The target is a bacterial protein of the RelE toxin-antitoxin family.

Target sequence: MNKDYEIHYLPLFQDDLMKTVYYISNILENPDAALKLVDDVEKVILKRSQNPLSFEPFRSKHKRKHSYYRIYIRNYVIFYVVIGNVMEVRRFLYNKRDISEYL

Starting nanobody, numbered sequentially along its chain: QVQLVETGGGLVQPGGSLRLSCTASGFLFVFSKMNWVRQAPGKGLEWLSSISSNGGTTLYADSVKGRFTISRDNAKNTLYLQMNSLQPDDTAVYFCAKSYRGAPPGAYEYWGQGTQVTVSS

Modelled complex:
Amino acid sequence: MNKDYEIHYLPLFQDDLMKTVYYISNILENPDAALKLVDDVEKVILKRSQNPLSFEPFRSKHKRKHSYYRIYIRNYVIFYVVIGNVMEVRRFLYNKRDISEYL
Amino acid sequence: QVQLVETGGGLVQPGGSLRLSCTASGFLFVFSKMNWVRQAPGKGLEWLSSISSNGGTTLYADSVKGRFTISRDNAKNTLYLQMNSLQPDDTAVYFCAKSYRGAPPGAYEYWGQGTQVTVSS
């Protein structure tokens, strides 16, 4: 049996990323950098999906049903959980903020 | 795992219609330009249509303009091709394909396995 993980992107993750892409593309007037960021985000998620449980979970002050895991990329952090064979990608946040407010 | 899975092919009589679907997983579909491409028996690949990530811009090859309609449902990660007025020359394997971001036309990052469309009496 193939044990590959399915990747599911939550709407909230896609909204998080879209806001950053809009800012880089339209406010900073750098659409090439925005496109590059999307490609890089996609690649790191695909790479992580090969072994999504092999990294230490994020330590949170909140009690949660599932352990959260992190991917660091540039000044951002991506949060995901693993539910069975599904890697559910939940948030795309700026790394130096108080991220507990957004989780 | 990236997947693109085409469905909806089959046998149809000339003048008939089919709707193809392509379900995507593993990549950021809502940020991706998507395409339909076909390969007729004994021929090379033919680009048919493209749609922008938000669906606001569509393009068609002259061979299908007015007969085929590309669309997408970003909530379902699904790409569609409505094919009307089908003719025997439309017989081919139909593929959905994801463009590289910023890449020139004709460069595809991911492909499906294709679905067979046969237009025959």

All structures and outcomes here are computed rather than measured, so every statement about binding is a prediction from a modelled interface.

## Trial 1: Gly26 and Lys98

With leucine in place of Gly26 and glutamine in place of Lys98, the nanobody is predicted to bind far worse than the starting design, which remains the incumbent. Gly26, in CDR1, makes a backbone hydrogen bond to target Tyr9, and Lys98, in CDR3, forms a salt bridge with target Glu42. Neutral glutamine cannot keep that charge pair, but the variant has no reliable pose, and either substitution could be responsible.

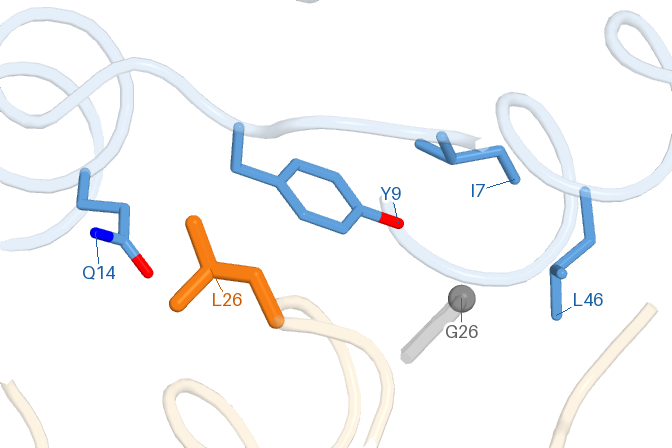
Leucine (orange) in place of Gly26 (gray), overlaid on the earlier pose, with target Ile7, Tyr9, Gln14 and Leu46 (blue). Throughout, dashed lines are the polar contacts of just the one model drawn; some don't hold up in repeat predictions, and the text doesn't count them.

## Trial 2: Leu28 and Arg101

Asparagine in place of Leu28, with phenylalanine in place of Arg101, ranks far lower. In the incumbent, Leu28 of CDR1 lies against target Tyr9 and Glu42, while Arg101 of CDR3 forms salt bridges to target Asp39 and Glu42. The model cannot place the variant with confidence, plausibly because it gives up both a hydrophobic contact and a complementary charge.

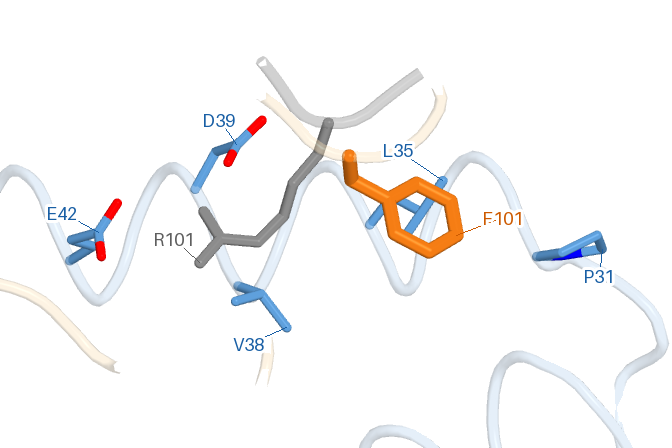
Phenylalanine in place of Arg101, overlaid on the earlier pose beside target Val38, Asp39 and Glu42.

## Trial 3: Leu28 and Arg101

Phenylalanine in place of Leu28 and histidine in place of Arg101 make a much poorer predicted binder. Phenylalanine is hydrophobic but bulkier than leucine, and histidine, short and mostly uncharged, is ill suited to spanning the target's two acids. With the pose uncertain, both explanations are inferences.

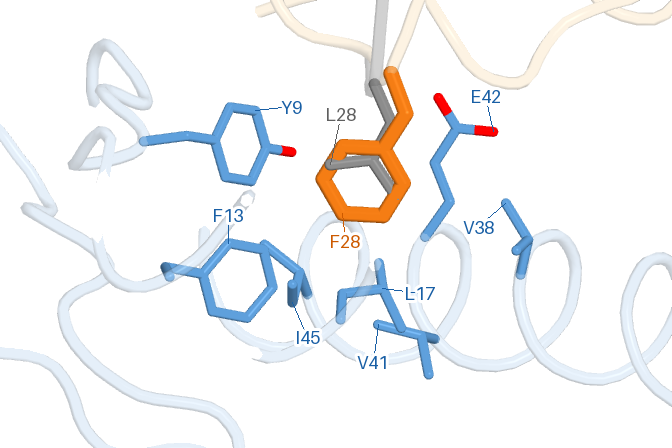
Phenylalanine in place of Leu28, among target Tyr9, Phe13, Leu17, Val38 and Glu42.

## Trial 4: Gly56 and Arg101

Given serine in place of Gly56 and proline in place of Arg101, the design is far less likely to bind, by the model. No dependable pose emerges. Gly56, in CDR2, has no steady target contact to lose, so suspicion falls on proline, which removes the arginine's charge and constrains the CDR3 backbone.

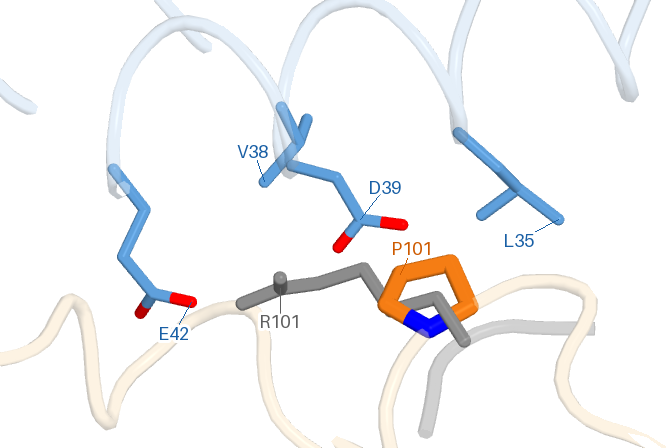
Proline in place of Arg101, superposed on the earlier pose with target Leu35, Val38, Asp39 and Glu42.

## Trial 5: Val30 and Gly106

Isoleucine in place of Val30 and phenylalanine in place of Gly106 leave the ranking essentially level, and the incumbent stays. Val30 of CDR1 rests on target Gln14, and the longer isoleucine also reaches target Met18. Position 106, in CDR3, makes no steady contact in either form. Elsewhere, binder Gln1 gains a backbone hydrogen bond to target Tyr5, and binder Phe31 meets target Val21. Additional contacts evidently need not improve a prediction.

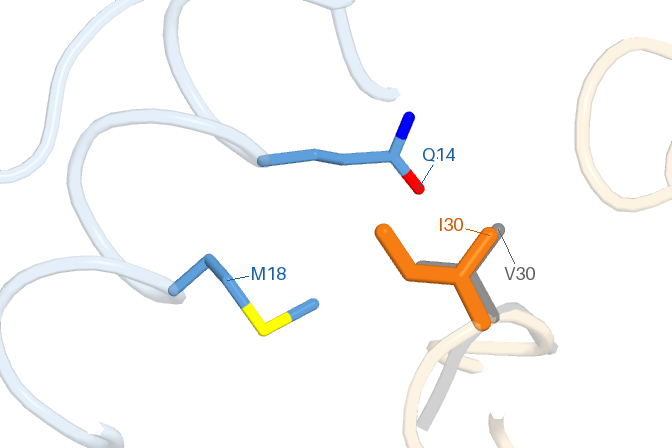
Isoleucine in place of Val30, with target Gln14 and Met18.

## Trial 6: Phe27 and Phe31

The variant with alanine in place of Phe27 and tryptophan in place of Phe31 is inferior by the score. In the incumbent's CDR1, Phe27 leans on target Glu42, and Phe31 covers a hydrophobic patch of the target's helices formed by Leu17, Met18 and Val38. Alanine removes one ring and tryptophan may fit poorly where the other sits, but there is no trustworthy pose to show which matters.

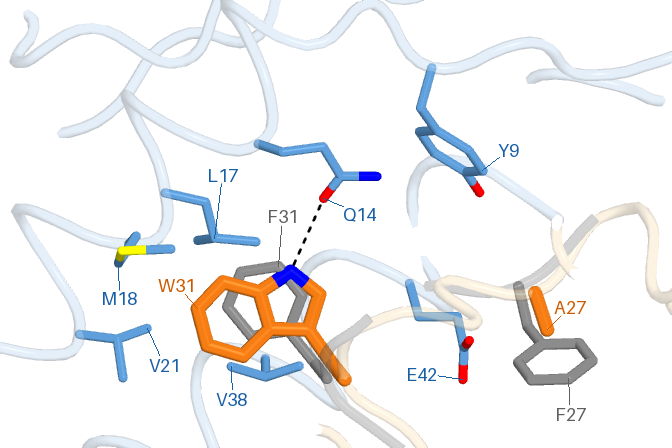
Tryptophan in place of Phe31 and alanine in place of Phe27, with target Leu17, Met18, Val38 and Glu42.

## Trial 7: Gly26 and Ala103

With leucine in place of Gly26 and glycine in place of Ala103, the nanobody is predicted to bind far better and becomes the incumbent. Leu26 keeps the backbone hydrogen bond to target Tyr9 and adds packing against Ile7 on the target's strand, although binder Val2 loses its contact with target Leu46. Position 103, in CDR3, has no steady contact before or after.

Covering a hydrophobic strand residue is a plausible source of the gain, but an effect of glycine on the loop cannot be excluded. Since Leu26 is tolerated here, the loss of Lys98 becomes the likelier cause of the result in trial 1.

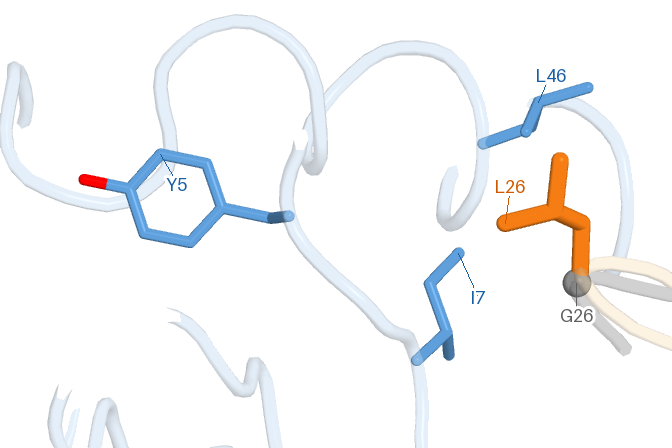
Leucine in place of Gly26, with target Tyr5, Ile7 and Leu46.

## Trial 8: Leu26 and Leu28

Tryptophan in place of Leu26, with methionine in place of Leu28, ranks lower than the new incumbent. Both positions keep their backbone hydrogen bonds, to target Tyr9 and Glu42 respectively. Tryptophan leaves target Ile7 for Asp4, Tyr5 and Glu6, while methionine adds target Phe13, Leu17 and Val38 to its predecessor's contacts. Trading a hydrophobic partner for more polar ones, or immobilizing a flexible methionine, may cost more than the wider contact returns.

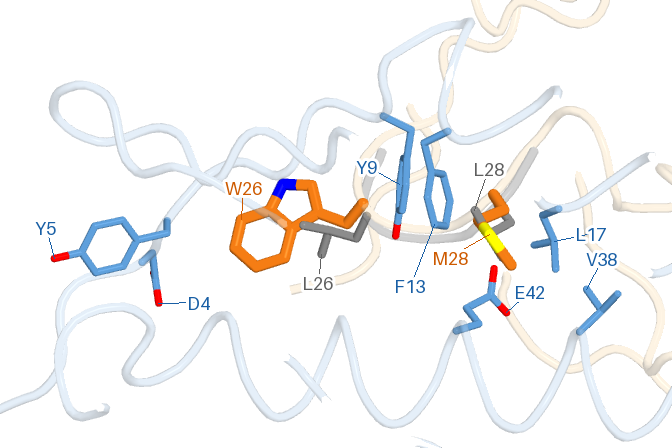
Methionine in place of Leu28 and tryptophan in place of Leu26, with target Asp4, Tyr5, Tyr9, Phe13 and Glu42.

## Trial 9: Val30 and Phe31

Serine in place of Val30 and asparagine in place of Phe31 yield a far poorer predicted binder. Small polar side chains replace the nonpolar ones that cover target Gln14, Leu17, Met18 and Val38. The model settles on no clear pose, consistent with a need for hydrophobic cover on this helical surface.

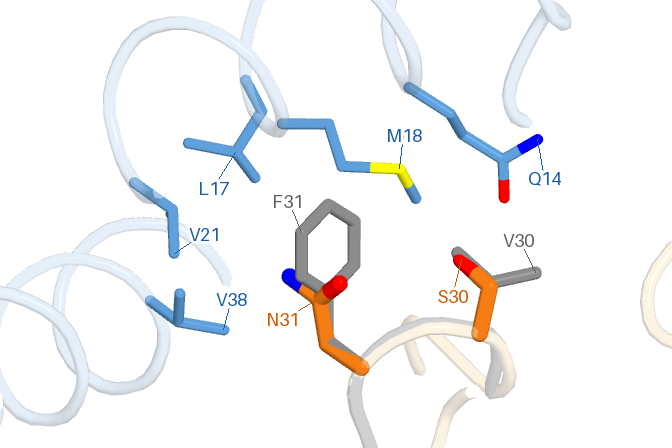
Asparagine in place of Phe31 and serine in place of Val30, overlaid on the earlier pose with target Gln14, Leu17, Met18 and Val38.

## Trial 10: Phe27 and Leu28

The design ranks far lower with leucine in place of Phe27 and valine in place of Leu28. Both original residues press against target Glu42, and Leu28 also meets target Tyr9. The substitutions preserve hydrophobicity, yet the pose becomes uncertain, suggesting that size and shape matter at one or both positions.

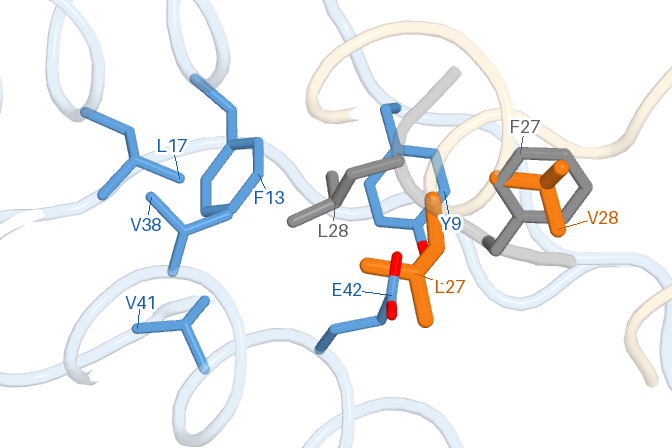
Valine in place of Leu28 and leucine in place of Phe27, superposed on the earlier pose with target Tyr9, Phe13 and Glu42.

## Trial 11: Val30 and Arg101

Glutamine in place of Val30 and tyrosine in place of Arg101 make binding far less likely, by the model. The incumbent's arginine lies along target Leu35 and Val38 while pairing with Asp39 and Glu42. Tyrosine offers bulk without that charge, and glutamine puts a polar group where valine touches target Gln14. Either could contribute, and the new contacts cannot be assigned reliably.

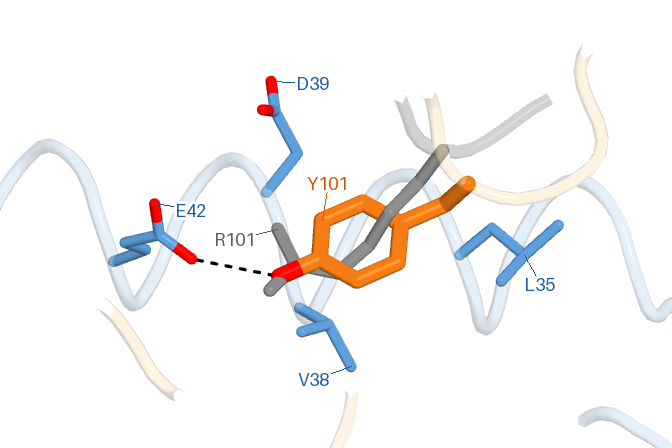
Tyrosine in place of Arg101, with target Leu35, Val38, Asp39 and Glu42.

## Trial 12: Gly56 and Glu109

The variant with serine in place of Gly56 and glutamine in place of Glu109 is superior by the score, and both substitutions are carried forward. Glu109, in CDR3, holds a negative charge close to target Glu42, whereas the similarly sized but neutral glutamine only grazes it. Position 56 still makes no steady contact. Relief of charge repulsion is the natural inference, although neither substitution is tested alone.

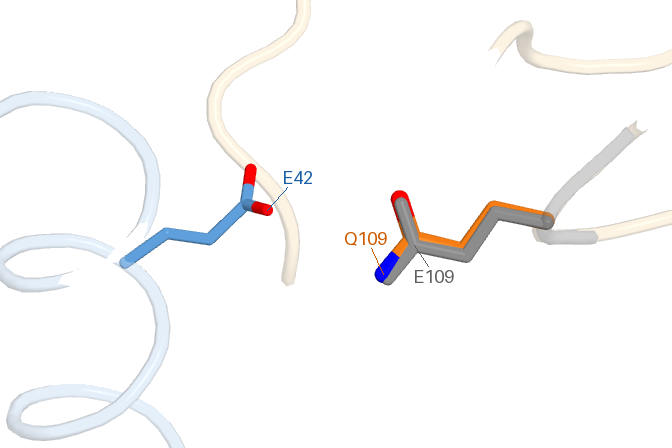
Glutamine in place of Glu109, with target Glu42.

## Trial 13: Leu26 and Arg101

With glycine in place of Leu26 and proline in place of Arg101, the nanobody is predicted to bind much worse. Glycine retains the backbone hydrogen bond to target Tyr9 but loses the contact with Ile7. Proline touches target Asp39, forfeiting both salt bridges and the packing along Leu35 and Val38. Binder Val2 regains target Leu46 and binder Tyr110 forms a hydrogen bond to target Glu42, apparently too little to compensate.

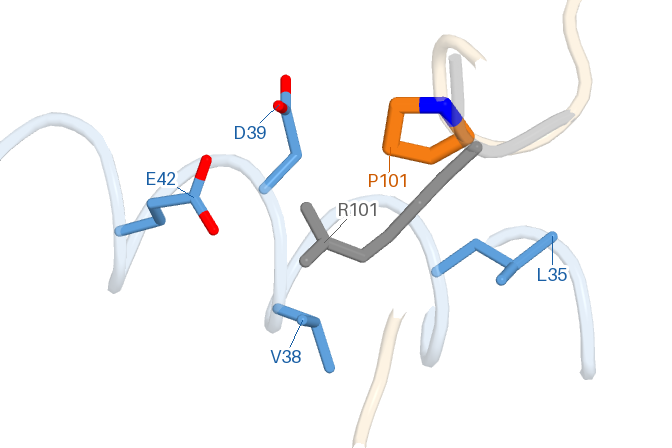
Proline in place of Arg101, with target Leu35, Val38, Asp39 and Glu42.

## Trial 14: Leu28 and Arg101

Tyrosine in place of Leu28, with tryptophan in place of Arg101, ranks far below the incumbent. The pose is unresolved. Tyrosine may crowd the space between target Tyr9 and Glu42, and tryptophan cannot form the arginine's salt bridges.

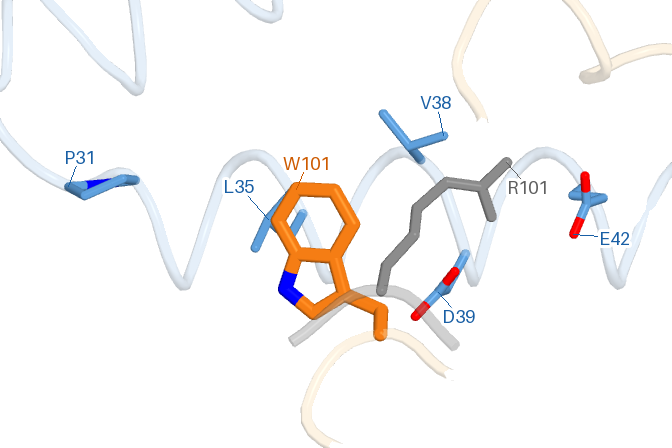
Tryptophan in place of Arg101, overlaid on the earlier pose with target Pro31, Leu35, Asp39 and Glu42.

## Trial 15: Phe31 and Gly102

Glycine in place of Phe31 and serine in place of Gly102 give a design that is far inferior by the score. Gly102, in CDR3, only brushes target Leu35, whereas Phe31 covers target Leu17, Met18 and Val38. Loss of the ring is the likelier cause, though without a credible pose a distortion of CDR3 by serine remains possible.

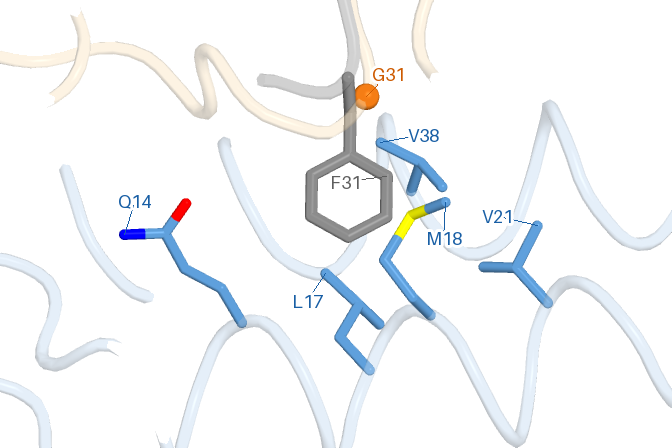
Glycine in place of Phe31, with target Leu17, Met18, Val21 and Val38.

## Trial 16: Leu28 and Arg101

Carrying tyrosine in place of Leu28 and glutamate in place of Arg101, the nanobody is a much poorer predicted binder. The model finds no convincing placement. Glutamate would be expected to repel target Asp39 and Glu42, which arginine attracts, and tyrosine may again be too large for the leucine's site.

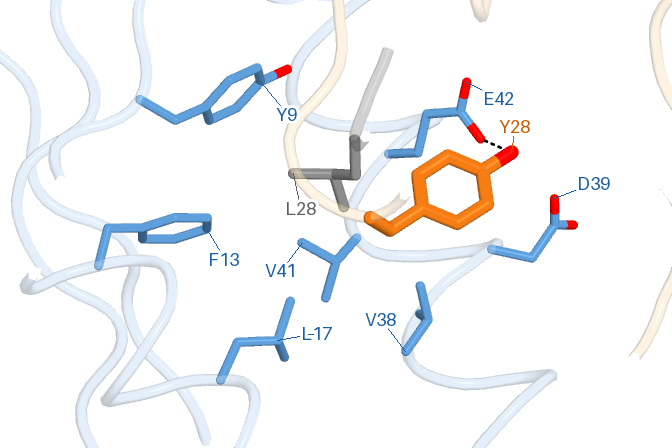
Tyrosine in place of Leu28, among target Tyr9, Phe13, Leu17, Val38 and Glu42.

## Trial 17: Lys33 and Pro105

Glutamate in place of Lys33, with leucine in place of Pro105, ranks higher, and the variant becomes the incumbent. Neither position 33 in CDR1 nor position 105 in CDR3 touches the target steadily, before or after, so the contacts do not explain the gain. An indirect effect on loop conformation or overall charge is possible.

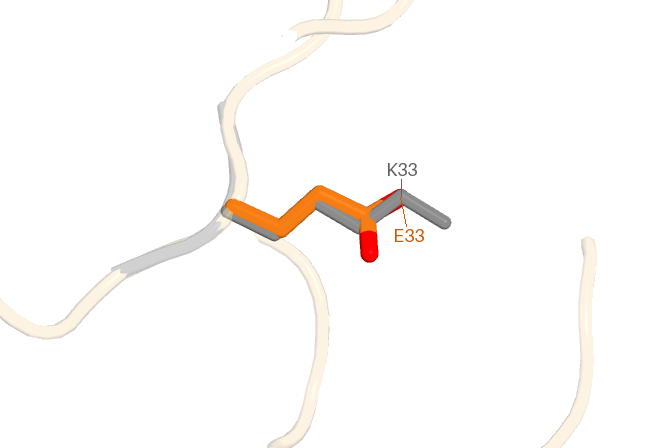
Glutamate in place of Lys33, with no target residue near enough to be drawn.

## Trial 18: Leu28 and Val30

With valine in place of Leu28 and glutamate in place of Val30, the design is far less likely to bind, by the model, and the incumbent stands. The pose is indeterminate. The shorter valine may fail to fill the space by target Tyr9 and Glu42, while glutamate brings a charge to the contact with target Gln14.

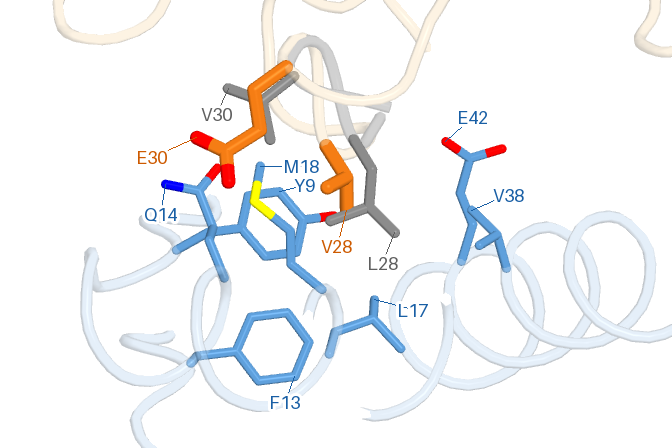
Valine in place of Leu28 and glutamate in place of Val30, superposed on the earlier pose with target Tyr9, Gln14 and Glu42.

## The resulting design

The best design overall is that of trial 17: QVQLVETGGGLVQPGGSLRLSCTASLFLFVFSEMNWVRQAPGKGLEWLSSISSNGSTTLYADSVKGRFTISRDNAKNTLYLQMNSLQPDDTAVYFCAKSYRGGPLGAYQYWGQGTQVTVSS

It carries Leu26 and Gly103 from trial 7, Ser56 and Gln109 from trial 12, and Glu33 and Leu105 from trial 17. It is predicted to bind far better than the starting nanobody, and its interface is modelled with confidence.

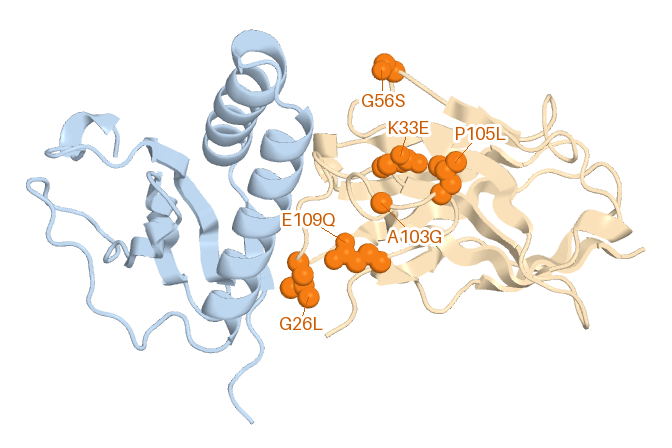
The whole final complex, with the target pale blue, the binder pale orange and the side chains that differ from the start as orange spheres.

## What the predictions favor

The predictions favor a hydrophobic CDR1 fitted to the target's strand and helices. Binder Leu26 covers target Ile7, Phe27 rests on target Glu42, and Leu28 sits against target Tyr9 and Glu42, with backbone hydrogen bonds from both leucines. Binder Phe31 covers target Leu17, Met18 and Val38. Position 30 appears suited to a modest nonpolar residue, valine or isoleucine, against target Gln14. At the edge, the binder's framework Gln1 touches target Asp4 and forms a hydrogen bond to the backbone of Tyr5.

In CDR3, the predictions favor arginine at 101, whose long chain lies along target Leu35 and Val38 and whose charge pairs with Asp39 and Glu42. A neutral residue appears preferable to an acid at binder position 109. Lys98 is also worth keeping, although its initial salt bridge is not among the final contacts.

The changes to avoid are removing the charge at binder position 101, placing acids near target Glu42, resizing Leu28, and replacing the rings at 27 and 31. Every variant that alters Phe27, Leu28, Phe31 or Arg101 ranks lower, though the substitutions always come in pairs, so each individual preference remains an inference.